The target is a putative thioesterase domain-containing protein from a BD1-7 clade bacterium.

Target sequence: MTNTLIDRLSEFVNENLPLMVNMGVSVESYDSKELVIQAPLSLNHNDKGTGFGGSLYCLCVMDAIGLAFMKCFEHGIDPDLVVGRAEIEYKAPVNSKNIQARSVSPDDKQWDEFFRDYEEFGKAAISLESHIHENGSVAVTFRGRFAIIGER

Starting minibinder: SDDDDDFGFDFGMKDAKKSFQKAFKDFLKKFGFDDDDNELSFEFKDGKPKFSLRFDEDNWVPFNAFLQLMLALWFFFNFVASVLANH

The predicted pose of the binder on its target:
């Protein structure tokens, strides 16, 4: 199940999001509570050799919305997702050769409401986060609000 | 290393910030986003960049379009910051 879900998200990314492919984005892991996606620093650095802010933003938003994709896949839904809010804070430079963004799922009750709202109203929204750590501390914080508006 | 360097861009000037916000609003209009119902916030929190976008409920953006907008904004911001840093 989990490996099949990773394959499904990876196929979606590879087929539909050429930006993510060009950044070298891949799904590292998913365990129903946390989604980790990654990209190589070598394809995503600034002139100083640290993580390019635009790439860090794209990686974090992909990680956060990727969690919504995964939850929808678990429910047999191939979702049409939109972005309503996005906030990023750059707290420290990112120097790791393998840049990892981590999104921890909100409580199951929030997903229960999300899918209940989708079933009843044809749309639902949820707030999700993603973080990049460097040396045990948060280097980048992303918060977003996403909605399902249908199926693809 | 400096946050500005790691971010690839710096707002060291008050006038640079105003010009940046105006240019961003004009840029969003080119992509069909009206600035009356959408907003961009850019600020420094404890000397660290913070970047926020909010779309009006009727203007929520498909994810692939959002990614393209984010990259375009980043290239645009780097260009504007480079030009303004020479003043």

All the structures and outcomes here are computed predictions, and none has been checked at the bench.

## Design 1

F51W/R54T/L67I is predicted to bind about as well as its parent, the starting sequence. On the binder's second strand, W51 keeps the backbone hydrogen bond to target I88 and also reaches target Y57. T54 hydrogen-bonds to target R85, removing a close pair of positive charges, while I67 in the third helix trades target L17 for L19. The chemistry looks reasonable but brings no net gain, and only improvements replace the parent.

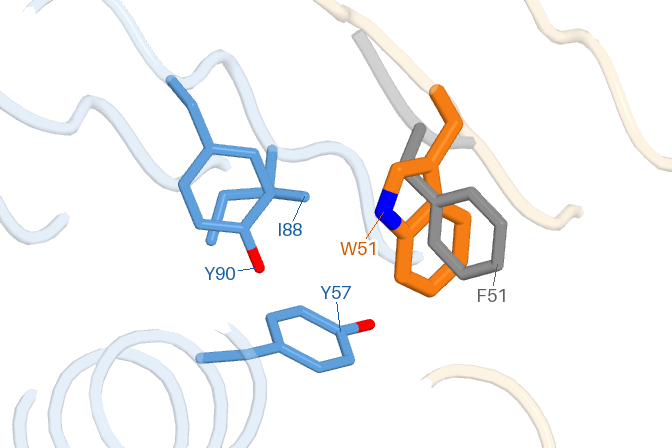
F51W beside target Y57, I88 and Y90, with the old side chain gray, the new one orange and target residues blue. Each close-up shows one of several predicted models, with close polar atoms joined by dashes; the description keeps to bonds found in a majority of the models.

## Design 2

L84V/A85N is level with the parent by the score. Both positions lie near the end of the third helix, and neither has a consistent target contact before or after, which probably explains the indifference.

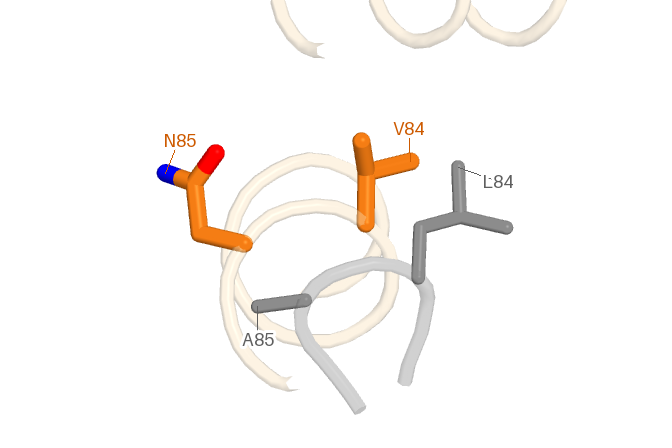
L84V/A85N, with no target residue near enough to draw.

## Design 3

K48P/F51N/L53V is expected to be a weaker binder. The original residues hydrogen-bond to the backbone of target K91, I88 and A86, respectively. The variant cannot be placed reliably, so I can only infer a cause: proline may distort the loop entering the strand, and asparagine may poorly replace the ring resting on target I88.

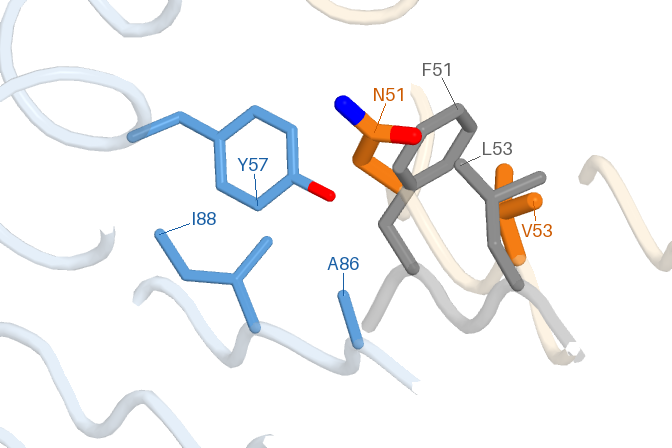
F51N/L53V with target Y57, A86 and I88.

## Design 4

K48Q/F55L/F66I is inferior by the score. In the parent, K48 touches target K91, F55 pairs with target G84, and F66 reaches from the third helix to target Y57, V61, V83 and A86. Smaller side chains may underfill this largely hydrophobic surface, but the new binding geometry is too uncertain to confirm that.

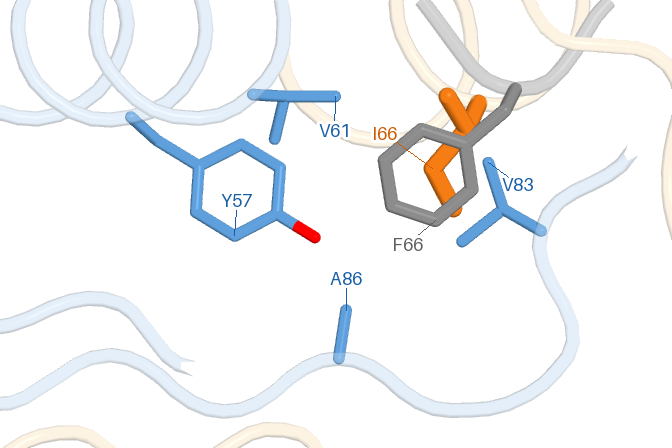
F66I with target Y57, V61, V83 and A86.

## Design 5

L53K/M70G is predicted to bind worse. The parent's L53 pairs with target A86 and its M70 lies against target Y57, while the variant has no dependable pose. Glycine removes a packing side chain and may loosen the helix, and lysine may put a charge in nonpolar surroundings.

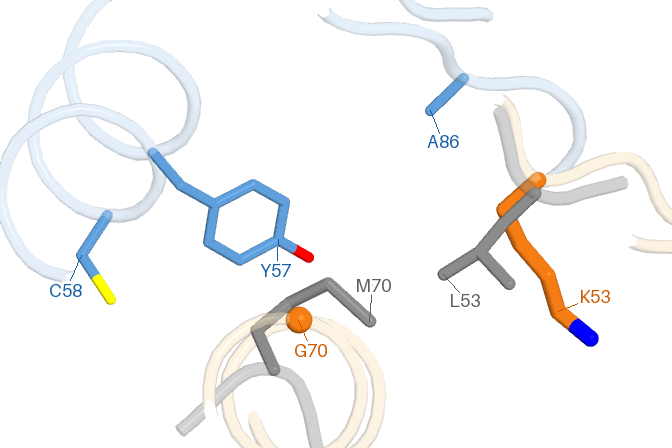
L53K/M70G with target Y57, C58 and A86.

## Design 6

With G8H/F63L, predicted binding is essentially unchanged. H8 makes no lasting contact. L63, early in the third helix, keeps target L17 and I65 but lets go of target V61 and M62. New contacts from binder L67 to target V61 and binder F75 to target F52 may compensate.

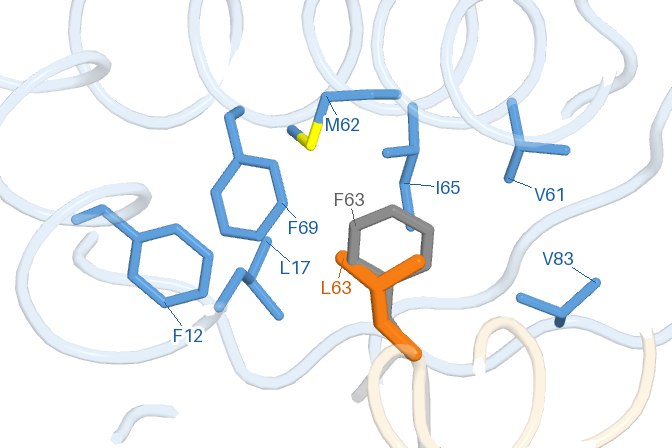
F63L with target L17, V61, M62, I65 and their neighbors.

## Design 7

N64D/A81D is predicted to bind better and becomes the parent. Where A81 had no regular partner, D81 meets target N46 and F52. A helical turn away, binder F77 now settles against target F52, G53 and G54. Position 64 merely loses a glancing contact with target L17. This suggests that D81 helps seat the far end of the helix, although neither edit is tested alone.

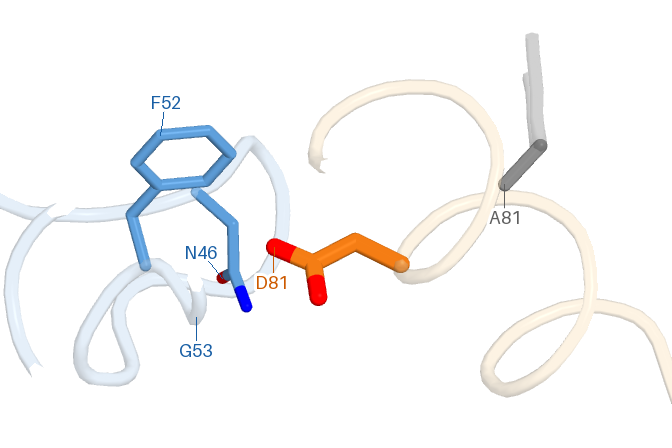
A81D with target N46, F52 and G53, the old binder overlaid on the new pose.

## Design 8

P49D/F63Q/D81E is expected to be a much weaker binder. In the parent, P49 pairs with target Y90, F63 covers target L17, V61, M62 and I65, and D81 fits beside target N46 and F52. No trustworthy arrangement emerges for the variant. Polar glutamine on a greasy patch is a plausible problem, but either other edit could contribute.

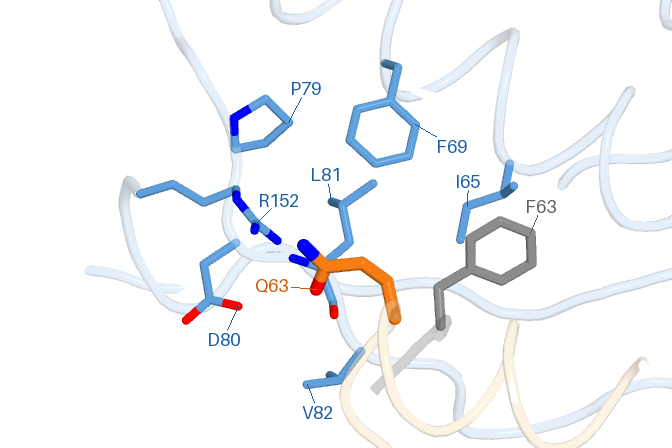
F63Q with target residues including I65, F69, L81 and V82.

## Design 9

L53Y/M70Q/F77I is inferior to the parent by the score. Y53 adds packing against target Y57, but I77 and the unedited binder F51 both lose touch with that tyrosine. Q70 keeps methionine's partners, target Y57 and C58, while offering them a polar amide. The hydrophobic cluster around target Y57 probably fits less well overall.

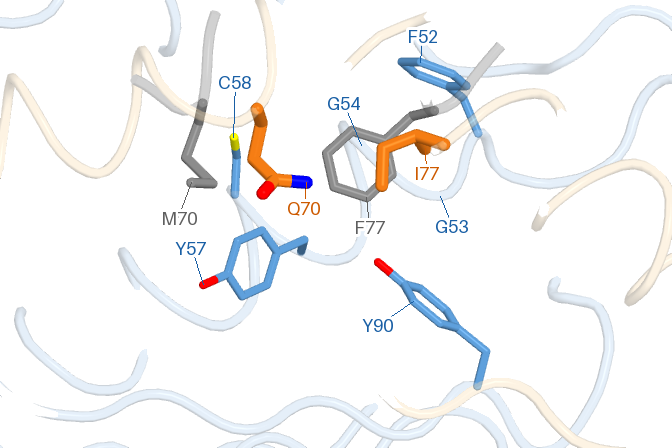
M70Q/F77I with target F52, G53, G54, Y57, C58 and Y90.

## Design 10

F63Y/L67V/D81H is predicted to bind worse. Its placement is unclear, leaving only the old contacts to reason from. Tyrosine may bring an unsatisfied hydroxyl to the patch around target I65, valine may fall short of target L17 and M20, and histidine may fit awkwardly by target N46.

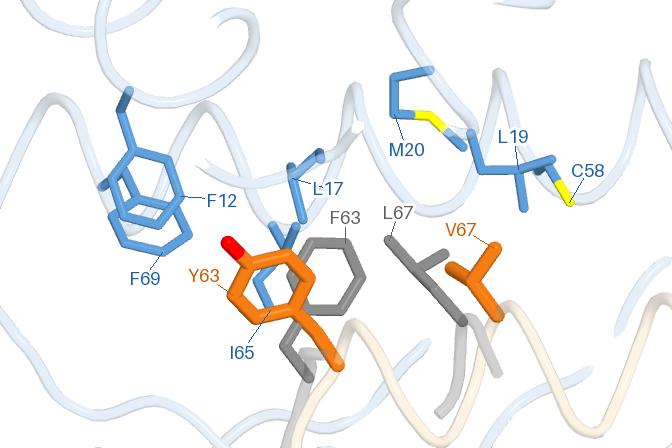
F63Y/L67V with target residues including L17, L19, M20 and I65.

## Design 11

K48E/W60V is far inferior by the score. The parent's W60 spreads from a loop across target V82, V83, G84, A125, R145, F146 and A147. Valine is unlikely to cover such a broad stretch of sheet. However, the variant's contacts cannot be assigned, and K48E also changes the partner of target K91, so the blame may be shared.

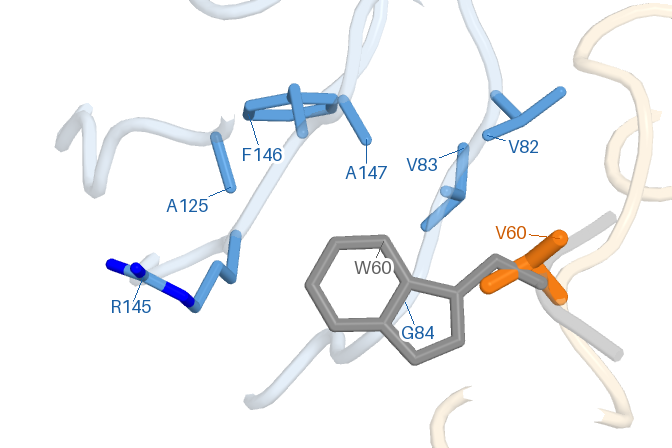
W60V with target V82 to G84, A125 and R145 to A147.

## Design 12

F63N/F66I/A85S is predicted to bind much worse. The edits remove both aromatic rings that bear on target V61 and its hydrophobic neighbors. That seems costlier than adding a hydroxyl beside target K48, though no reliable complex is available to check.

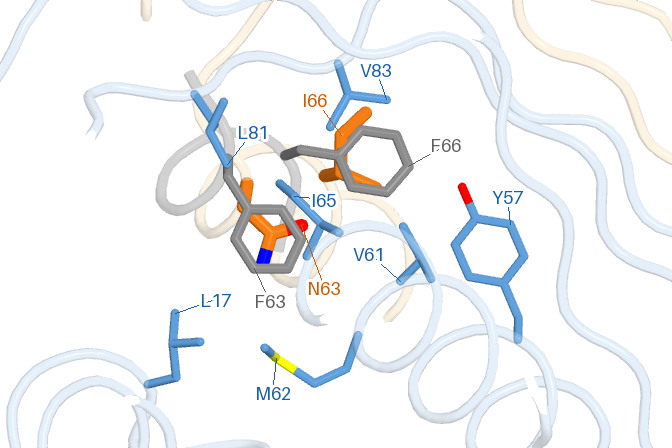
F63N/F66I with target residues including Y57, V61, I65 and V83.

## Design 13

S52N/L53K/A85D is expected to be a far weaker binder. The old residues meet target E87, A86 and K48, respectively, and the new contacts are uncertain. Aspartate could in principle attract target K48, but any such benefit is outweighed. L53K also appears in design 5, making it a suspect without isolating it.

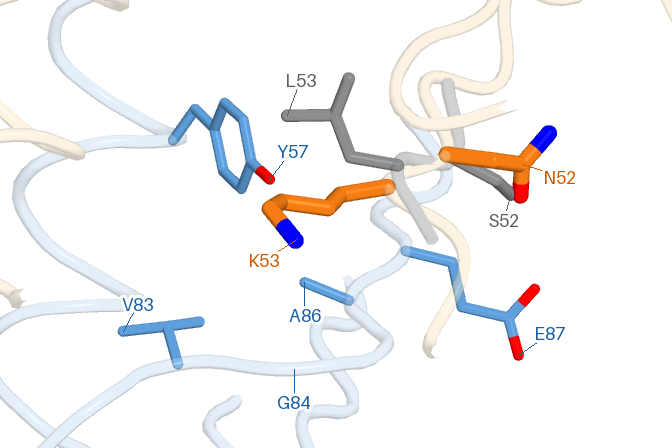
S52N/L53K with target Y57, V83, G84, A86 and E87.

## Design 14

K48G/P49H is inferior by the score. Binder G48 only grazes target E89, Y90 and K91, losing the lysine's hydrogen bond to the target K91 backbone. H49 retains the backbone bond to target Y90 but not proline's packing. The loop probably becomes more flexible as well as less well attached.

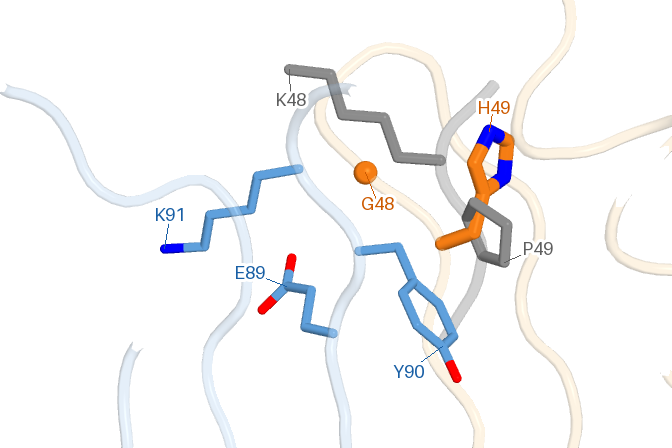
K48G/P49H with target E89, Y90 and K91.

## Design 15

L53E/W60Y/F66L is predicted to bind worse. E53 gains a hydrogen bond to target Y57, but Y60 no longer reaches target A125 or F146, and L66 gives up target V61 and A86. The backbone bond between binder F55 and target G84 also disappears. The new polar contact apparently cannot pay for thinner packing and a frayed strand pairing.

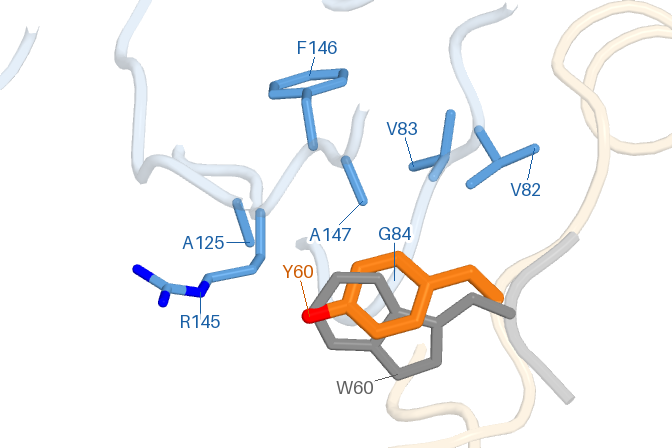
W60Y with target V82 to G84, A125 and R145 to A147.

## Design 16

F77M/D81I is expected to be a weaker binder. Neither replacement holds on to the target, so their predecessors' contacts with target N46, F52, G53, G54 and Y57 are lost. Binder A85 also leaves target K48. This end of the helix seems to disengage, despite extra packing by binder L71 farther back.

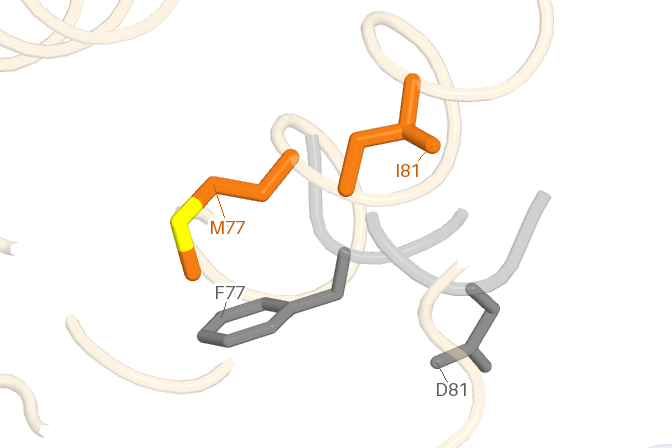
F77M/D81I, with the old binder overlaid on the new pose and no target residue near enough to draw.

## Design 17

S52V/L53I/A85N is predicted to bind far better and becomes the parent. V52 stays against target E87, and I53 keeps its backbone bond to target A86 while adding contact with target Y57. Both are beta-branched, which may steady the strand. N85 remains beside target K48, reaches target P93 and hydrogen-bonds to target T50. Elsewhere, binder W74 gains target C58, while binder F51 loses its packing against target I88.

A85N brought no gain alongside L84V in design 2. It may need the helix seated as in design 7, or the strand edits may supply most of the benefit.

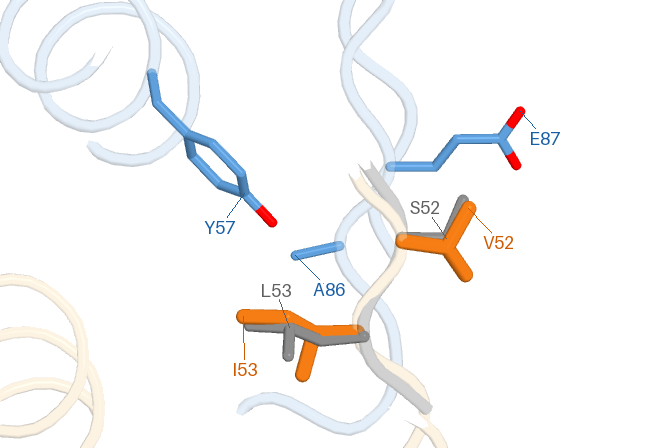
S52V/L53I with target Y57, A86 and E87.

## Design 18

S19E/F63L/M70L is inferior to the new parent by the score. Binder position 19 stays out of regular contact, and L70 keeps target Y57 and C58. L63 loses target V61 and V83, however, and binder W74 separates from target L19, G54 and C58. Since F63L is tolerated in design 6, the cost may depend on this parent or come from the accompanying edits.

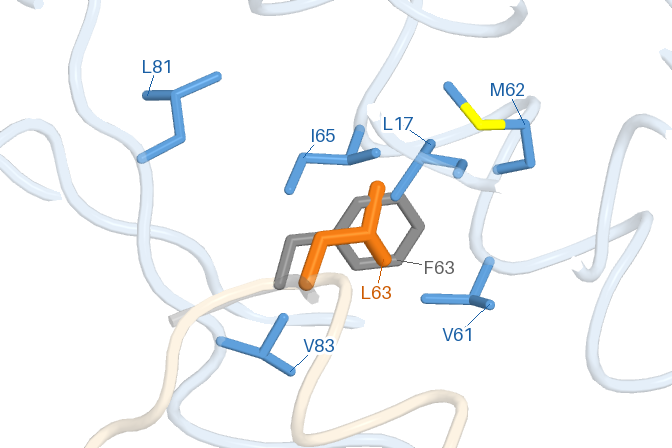
F63L with target L17, V61, M62, I65, L81 and V83.

## What the predictions favor

Design 17 is the best overall. It carries S52V/L53I/N64D/A81D/A85N, has a confidently modelled interface, and is expected to be a much stronger binder than the start.

Final sequence: SDDDDDFGFDFGMKDAKKSFQKAFKDFLKKFGFDDDDNELSFEFKDGKPKFVIRFDEDNWVPFDAFLQLMLALWFFFNFVDSVLNNH

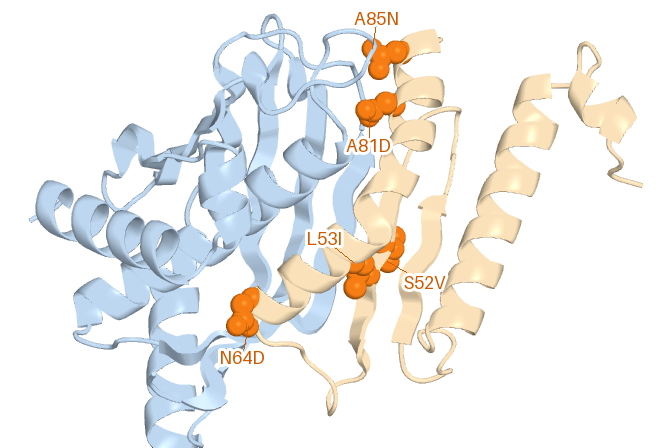
The final complex, with the target pale blue, the binder pale orange and side chains that differ from the start as orange spheres.

The predictions favor a binder whose strand and flanking loops pair with the target backbone from V83 to Y90. The best version has beta-branched V52 and I53, with K48 and P49 securing the entry loop and K50 forming salt bridges to target E87 and E89. Beyond the strand, the binder's broad W60 ring covers the target sheet.

Alongside it, the preferred helix presents large nonpolar side chains: F63 and F66 around target V61, L67 at target L17 to M20, M70 on target Y57, and W74 and F77 by target F52 and G54. Its tip favors short polar groups, with D81 hydrogen-bonding to target N46 and the G53 backbone, and N85 to target T50. Between them, binder L84 rests on target Y90, A92 and P93.

Predicted binding falls in designs that put a charge at binder position 53, add polarity at 63, shrink W60, F66 or F77, or replace K48, P49, M70 or D81. Every design combines edits, so these are recurring patterns rather than isolated effects.